Tuning a nanobody against a Sphingomonas acetyltransferase

The target was an acetyltransferase from an unclassified Sphingomonas, or possibly one domain of it: MRSKGPVRIGRGTFLGYGSRILTGVTLGEGCVVGANAVVNRSFPAYSMIAGIPARRIKAFNLASGEWEAVGD

The binder started as this nanobody: QVQLQESGGGVVGPGGSLRLACAFSGRTDDIRILAWFRQTPGEERDFVAAISWGGTVLSYGDFVEGRFTITRDNAKNTVNLQMNFLKPEDTADYYCAAYDLNPARAPYRYWGQGTQVTVSS

Folding the sequences together gives this model.
């Protein structure tokens, strides 16, 4: 299966060394992509993203100023 | 490095409104989040509101209950807090703060000196 369309990377997003963002993916503002991650879907602003395939492992909480684990 | 200066504090009656402004200057390239906090003497500071640099994400403290609105004015390099329906419990020093999202650093490293808001009967 294939993704199509442009890649869009939000303001302030950090892409770790060796990460790959597939076509059609949009990353929101302020994301952090882990080294060597393969990002095959879009993620909202202030997501920490890692793995193959990439998953959101943390989200930034503006109130606390901390990155918090997601899924709990 | 980054300087933050609050203004707009004052005295107002219950139900009144005030508009706070935070002017930021200096080296802002790394700043990603701008926020307002408040503090009464002898207590820990409370989170009031935050806005991302891009303006796409907003957060408010629970006590705000829709009464306050945070906005960013790119042309004036300010972050503003419109406060409506003020209550006596909103009386506090209000501080502007900024965070660069560096996970190796403490959150909200940069702070202004505060502006006093007093809501009196």
């Amino acid at each position: 299966m294939r993704s199509k369309g442009p890649v869009r990377i939000g303001r302030g997003t950090f892409l770790g060394y060796g990460s790959r963002i597939l076509t059609g993916v949009t990353l929101g503002e302020g994301c952090v992509v882990g080294a060597n991650a393969v990002v095959n879907r879009s993620f909202p602003a202030y997501s920490m993203i890692a793995g193959i395939p990439a998953r959101r492992i943390k989200a930034f909480n503006l109130a606390s100023g901390e990155w918090e684990a997601v899924g709990d | 490095q980054v300087q933050l200066q609050e203004s707009g504090g004052g005295v107002v009656g219950p139900g009144g409104s005030l508009r706070l402004a935070c002017a930021f200057s200096g080296r802002t390239d790394d700043i990603r989040i701008l926020a307002w906090f408040r503090q009464t003497p002898g207590e820990e500071r409370d989170f009031v509101a935050a806005i991302s640099w891009g303006g796409t994400v907003l957060s408010y403290g629970d006590f705000v209950e829709g009464r306050f609105t945070i906005t960013r004015d790119n042309a004036k390099n300010t972050v503003n807090l419109q406060m409506n329906f003020l209550k006596p419990e909103d009386t506090a020093d209000y501080y502007c703060a900024a965070y660069d999202l560096n996970p190796a650093r403490a959150p909200y490293r940069y702070w202004g000196q505060g502006t006093q808001v007093t809501v009196s009967s």

The site on the target combined loop residues, including Arg11, Gly12, Glu29, Tyr46, Leu62 and Ala63, with strand residues Phe60, Gly65, Glu66 and Trp67. Numbering runs sequentially along each chain, without an antibody scheme. Every structure and binding outcome here was computed, and none was measured. Each candidate carried one substitution and was compared with the parent, the best design up to that point.

The first candidate, S52D in CDR2, was predicted to reduce affinity. The binder's Ser52 had hydrogen-bonded to the target's Glu29 and rested against its Tyr46, but the aspartate version had no reliable pose. Placing a negative charge beside Glu29, in place of a hydroxyl that could donate to it, was a likely liability.

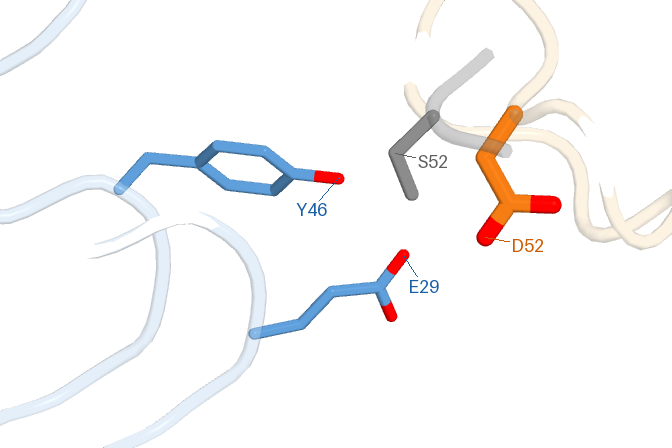
S52D near the target's Glu29 and Tyr46, with the old side chain in gray, the new one in orange and target residues in blue. Only one of the repeated predictions is pictured each time, with dashes for its possible hydrogen bonds; the text counts only contacts that most of the models share.

The R32L candidate, in CDR1, was expected to bind on par with the parent, which was retained. Leucine gave up arginine's packing on the target's Gly12, leaned on Tyr46 instead and kept the backbone hydrogen bond to that tyrosine. The binder's Thr28 gained a backbone hydrogen bond to target Arg11 while CDR3 lost some packing, so gains and losses may have cancelled.

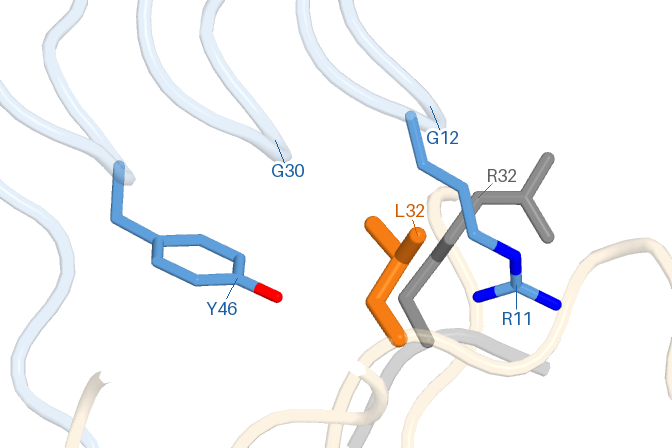
R32L with the target's Arg11, Gly12 and Tyr46.

For T56N in CDR2, the takeaway was that predicted binding deteriorated. The binder's Thr56 had also hydrogen-bonded to target Glu29. Asparagine can donate hydrogen bonds too, but its different reach may not have suited that spot. The complex was too uncertain to tell.

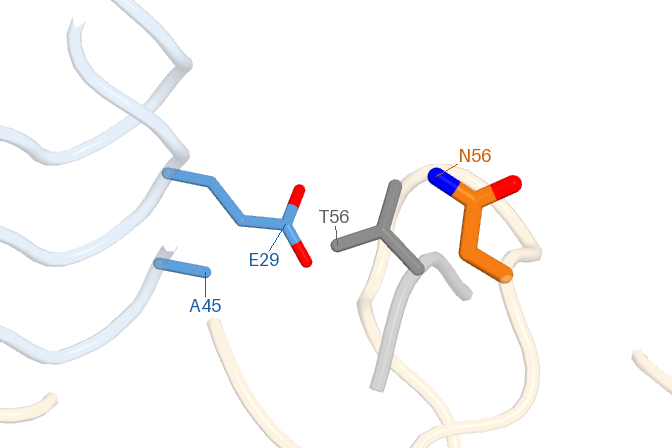
T56N beside the target's Glu29 and Ala45.

Against the parent, S52Y was predicted to make a poorer binder. No trustworthy pose emerged to replace serine's contacts with the target's Glu29 and Tyr46. Tyrosine has a hydroxyl, but holds it at the far end of a large ring, probably out of position for the same bond.

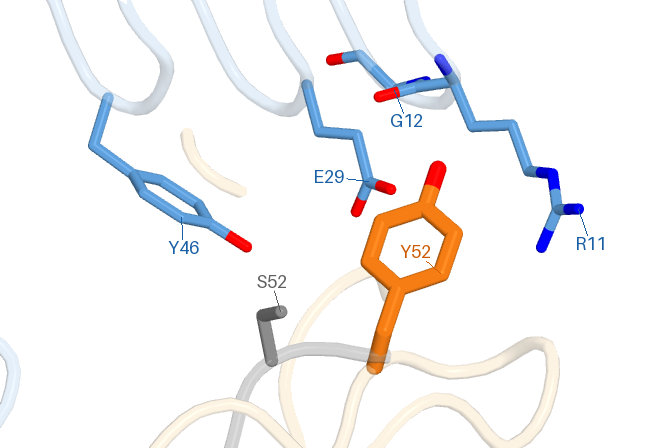
S52Y among the target's Arg11, Glu29 and Tyr46.

S52I also bound worse than the parent in the prediction, again without a dependable pose. Isoleucine adds bulk and cannot hydrogen-bond to target Glu29 through its side chain. With acidic, aromatic and aliphatic replacements all faring worse, the position seemed to need a small hydrogen-bond donor.

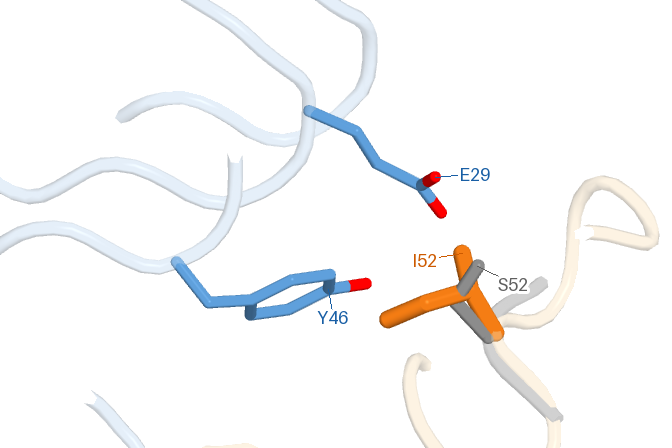
S52I laid onto the earlier design's pose, with the target's Glu29 and Tyr46.

With W53I in CDR2, the binder's computed affinity rose, and this candidate became the parent. Isoleucine packed against target Arg11 as tryptophan had, and its backbone added a hydrogen bond to Glu29. The binder's Arg32 gained packing on target Tyr46, although Tyr99 and Leu101 in CDR3 lost some of theirs. The smaller side chain may have let CDR2 settle more snugly against Glu29.

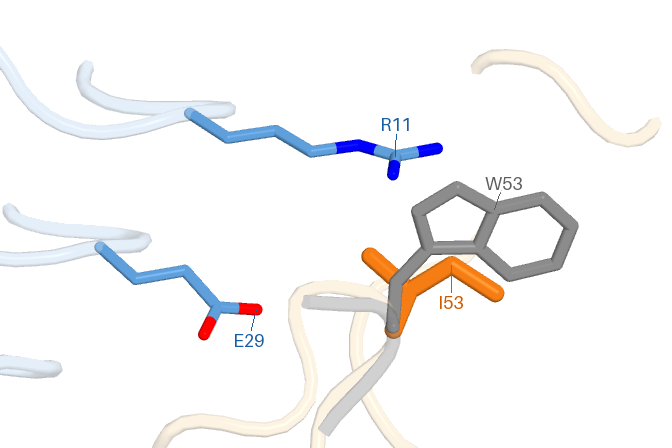
W53I with the target's Arg11 and Glu29.

R32M was predicted to be affinity-reducing. In the new parent, the binder's Arg32 hydrogen-bonded to the backbone of target Gly12. Methionine kept the packing on Gly12 and Tyr46 but could not make that bond, and the binder's Ile53 and Thr56 lost their backbone bonds to target Glu29. Since leucine had been tolerated in the starting design, the cost may have depended on the rearranged CDR2.

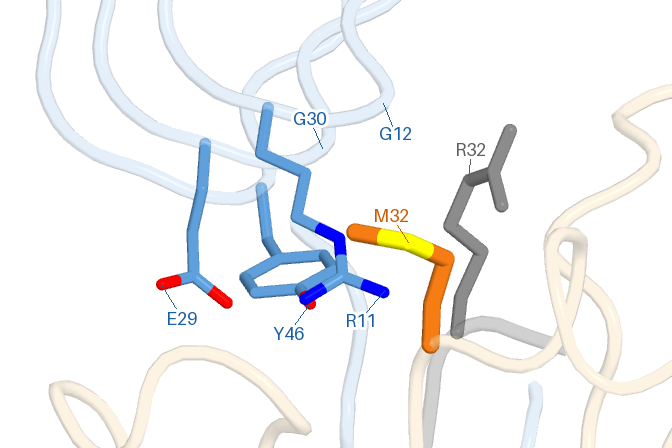
R32M with the target's Gly12, Glu29 and Tyr46.

The Y99D candidate, in CDR3, was expected to bind more weakly than the parent. The binder's Tyr99 had packed on target Phe60 and hydrogen-bonded to Trp67, whereas the short aspartate only grazed Phe60 and Gly65. The binder's Leu101 picked up contacts with Tyr46, Phe60 and Trp67, but its Arg32 stopped packing on Tyr46. In this parent, the gains apparently did not cover the losses.

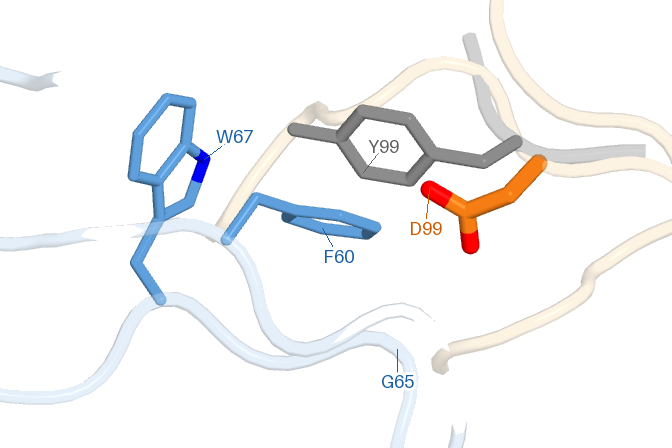
Y99D near the target's Phe60, Gly65 and Trp67.

For A50F in CDR2, predicted binding deteriorated sharply. The binder's Ala50 had sat against target Leu62, and phenylalanine left the complex without a convincing pose. Leu62 was already surrounded by the binder's Ile33, Phe47, Val57 and Ser59, so there was probably no room for another ring, however hydrophobic.

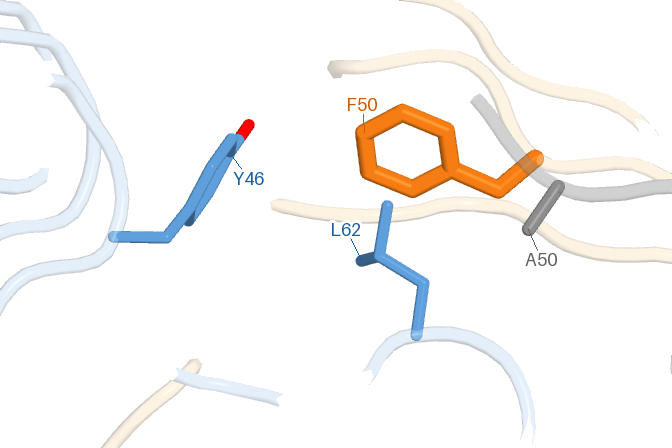
A50F with the target's Tyr46 and Leu62.

Against the parent, G54S in CDR2 was predicted to leave a poorer binder. The binder's Gly54 had reached target Glu29 through its backbone. Serine offered a side-chain hydrogen bond instead, but the backbone bonds from neighboring Ile53 and Thr56 disappeared. Glycine adopts backbone angles that other residues find costly, and this turn may have relied on that freedom.

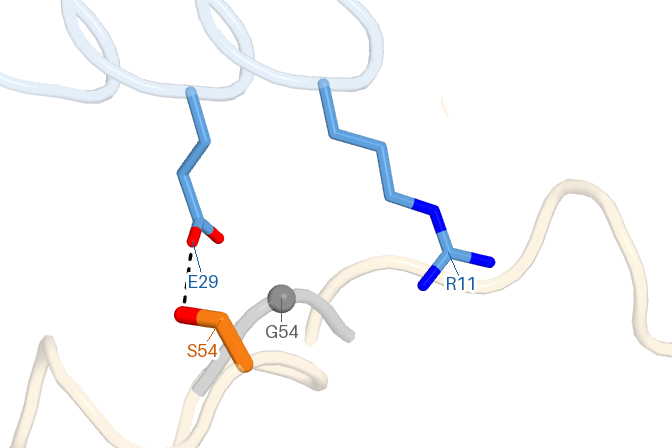
G54S beside the target's Arg11 and Glu29.

R32Q was modelled as binding worse than the parent. Glutamine kept the backbone bond and packing at target Tyr46 and added a side-chain hydrogen bond there, but lost arginine's hold on Gly12. As with methionine, the binder's Ile53 also let go of target Glu29, which hinted that arginine helped support this parent's arrangement.

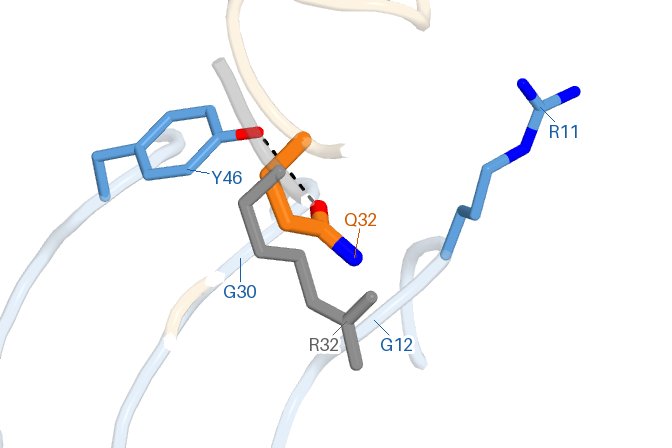
R32Q with the target's Gly12 and Tyr46.

With A106R in CDR3, predicted affinity held steady, and the parent stayed. The binder's Ala106 had rested on target Glu66, yet arginine formed no salt bridge with it and merely brushed Gly65. The position seemed peripheral.

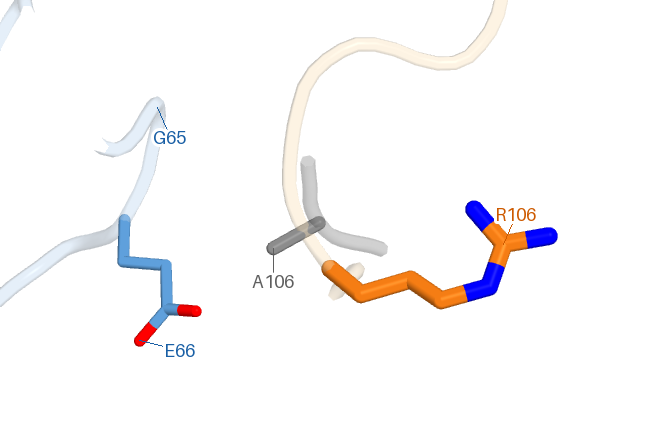
A106R near the target's Gly65 and Glu66.

I33Y in CDR1 was computed to be affinity-reducing. Tyrosine touched the same target residues as isoleucine, namely Tyr46, Phe60 and Leu62, but the nanobody shifted. Its Phe37 and Leu58 gained contacts, while its Arg32 and Ser52 lost their grip on Tyr46. The larger ring probably fitted only by displacing its neighbors.

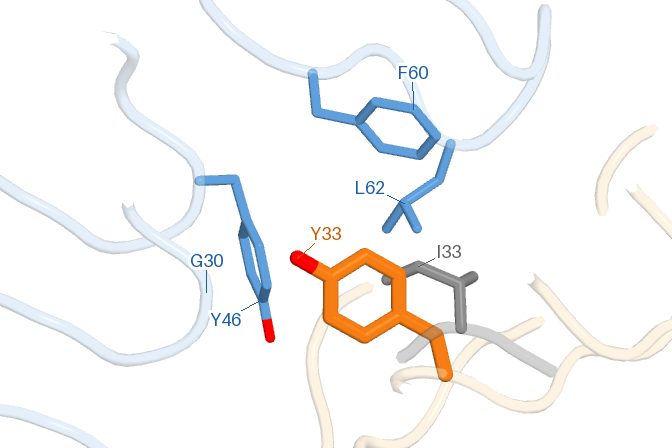
I33Y against the target's Tyr46, Phe60 and Leu62.

The G54E candidate was expected to show weaker binding than the parent. Glutamate kept glycine's backbone bond to target Glu29, packed on Glu29 and Arg11, and formed a salt bridge with Arg11. However, the binder's Ile53 lost its bond to Glu29, as it had with serine, and Arg32 lost packing on target Tyr46. Even a salt bridge apparently could not pay for disturbing the turn.

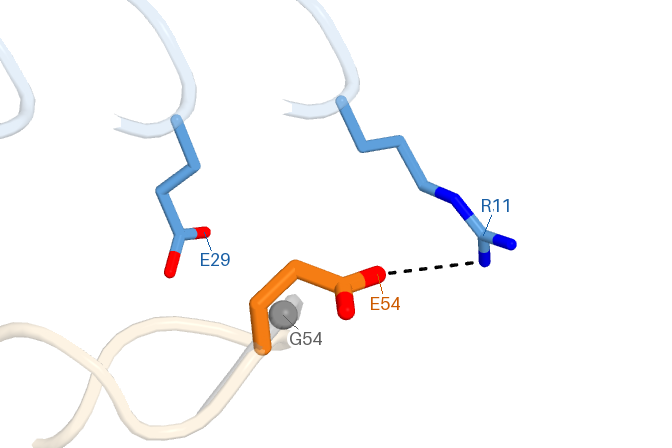
G54E with the target's Arg11 and Glu29.

For Y108K in CDR3, predicted binding improved, making this the new parent. The binder's Tyr108 had hydrogen-bonded to the backbone of target Leu62 and packed on Gly65, while lysine made no lasting contact. The binder's Tyr99 took over both jobs and also packed on Leu62, though Ser59 lost touch with that leucine. The benefit seemed indirect, perhaps from giving CDR3 room to rearrange.

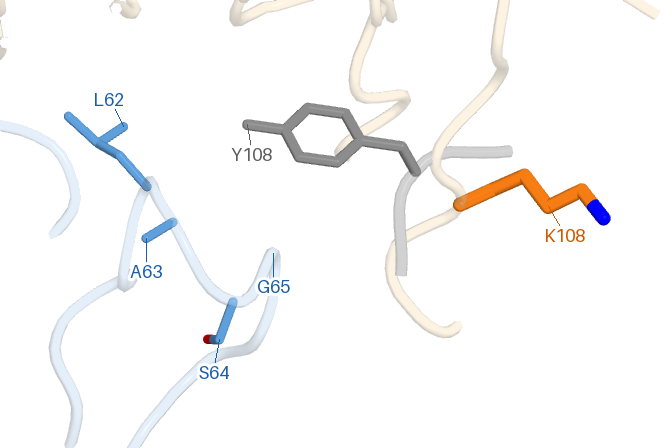
Y108K beside the target's loop from Leu62 to Gly65.

When Y99D was tried on this parent, it was predicted to give a better binder and was carried forward. Aspartate kept contact with target Phe60 but gave up tyrosine's interactions with Leu62 and Gly65. The binder's Arg109 now hydrogen-bonded to the Leu62 backbone. The contacts did not fully explain the gain, but the same substitution had been unfavorable before Y108K, so its value evidently depended on the surrounding loop.

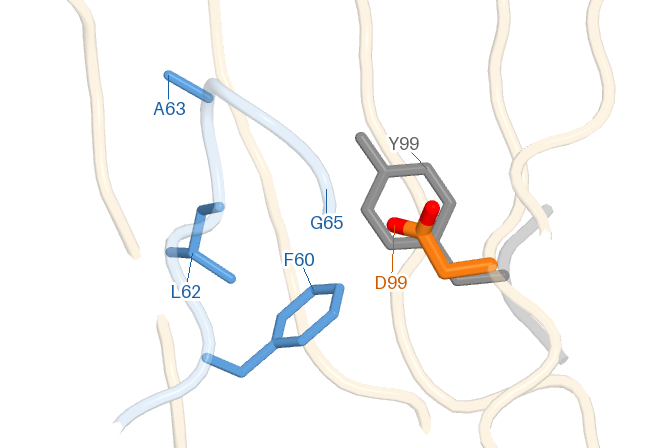
Y99D with the target's Phe60, Leu62, Ala63 and Gly65.

The best design combined W53I, Y108K and Y99D. It had a confidently modelled interface and was predicted to bind far better than the starting nanobody: QVQLQESGGGVVGPGGSLRLACAFSGRTDDIRILAWFRQTPGEERDFVAAISIGGTVLSYGDFVEGRFTITRDNAKNTVNLQMNFLKPEDTADYYCAADDLNPARAPKRYWGQGTQVTVSS

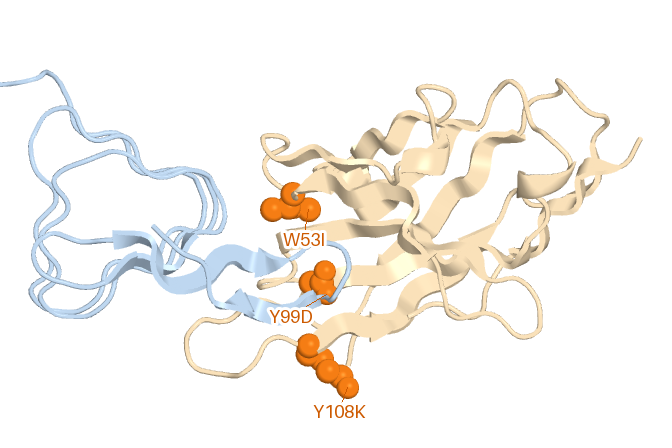
The final complex, with the target in pale blue, the binder in pale orange and the substituted side chains as orange spheres.

The predictions favored a compact CDR2 turn around the target's Glu29, with a small hydroxyl at binder position 52, glycine at 54 and threonine at 56. Isoleucine was preferred to tryptophan at 53, against target Arg11. The target's Tyr46, Phe60 and Leu62 formed a hydrophobic patch covered by the binder's Ile33, Phe47, Ala50, Val57 and Leu101. Binder position 32 anchored Tyr46 through its backbone, and no replacement tried there beat arginine.

In CDR3, the predictions favored Lys108 together with Asp99, an arrangement in which the binder's Arg109 hydrogen-bonded to the backbone of the target's Leu62 and Ala63. They argued against aromatic rings at binder positions 33, 50 and 52, acidic side chains at 52 and 54, and Asp99 while Tyr108 was still in place.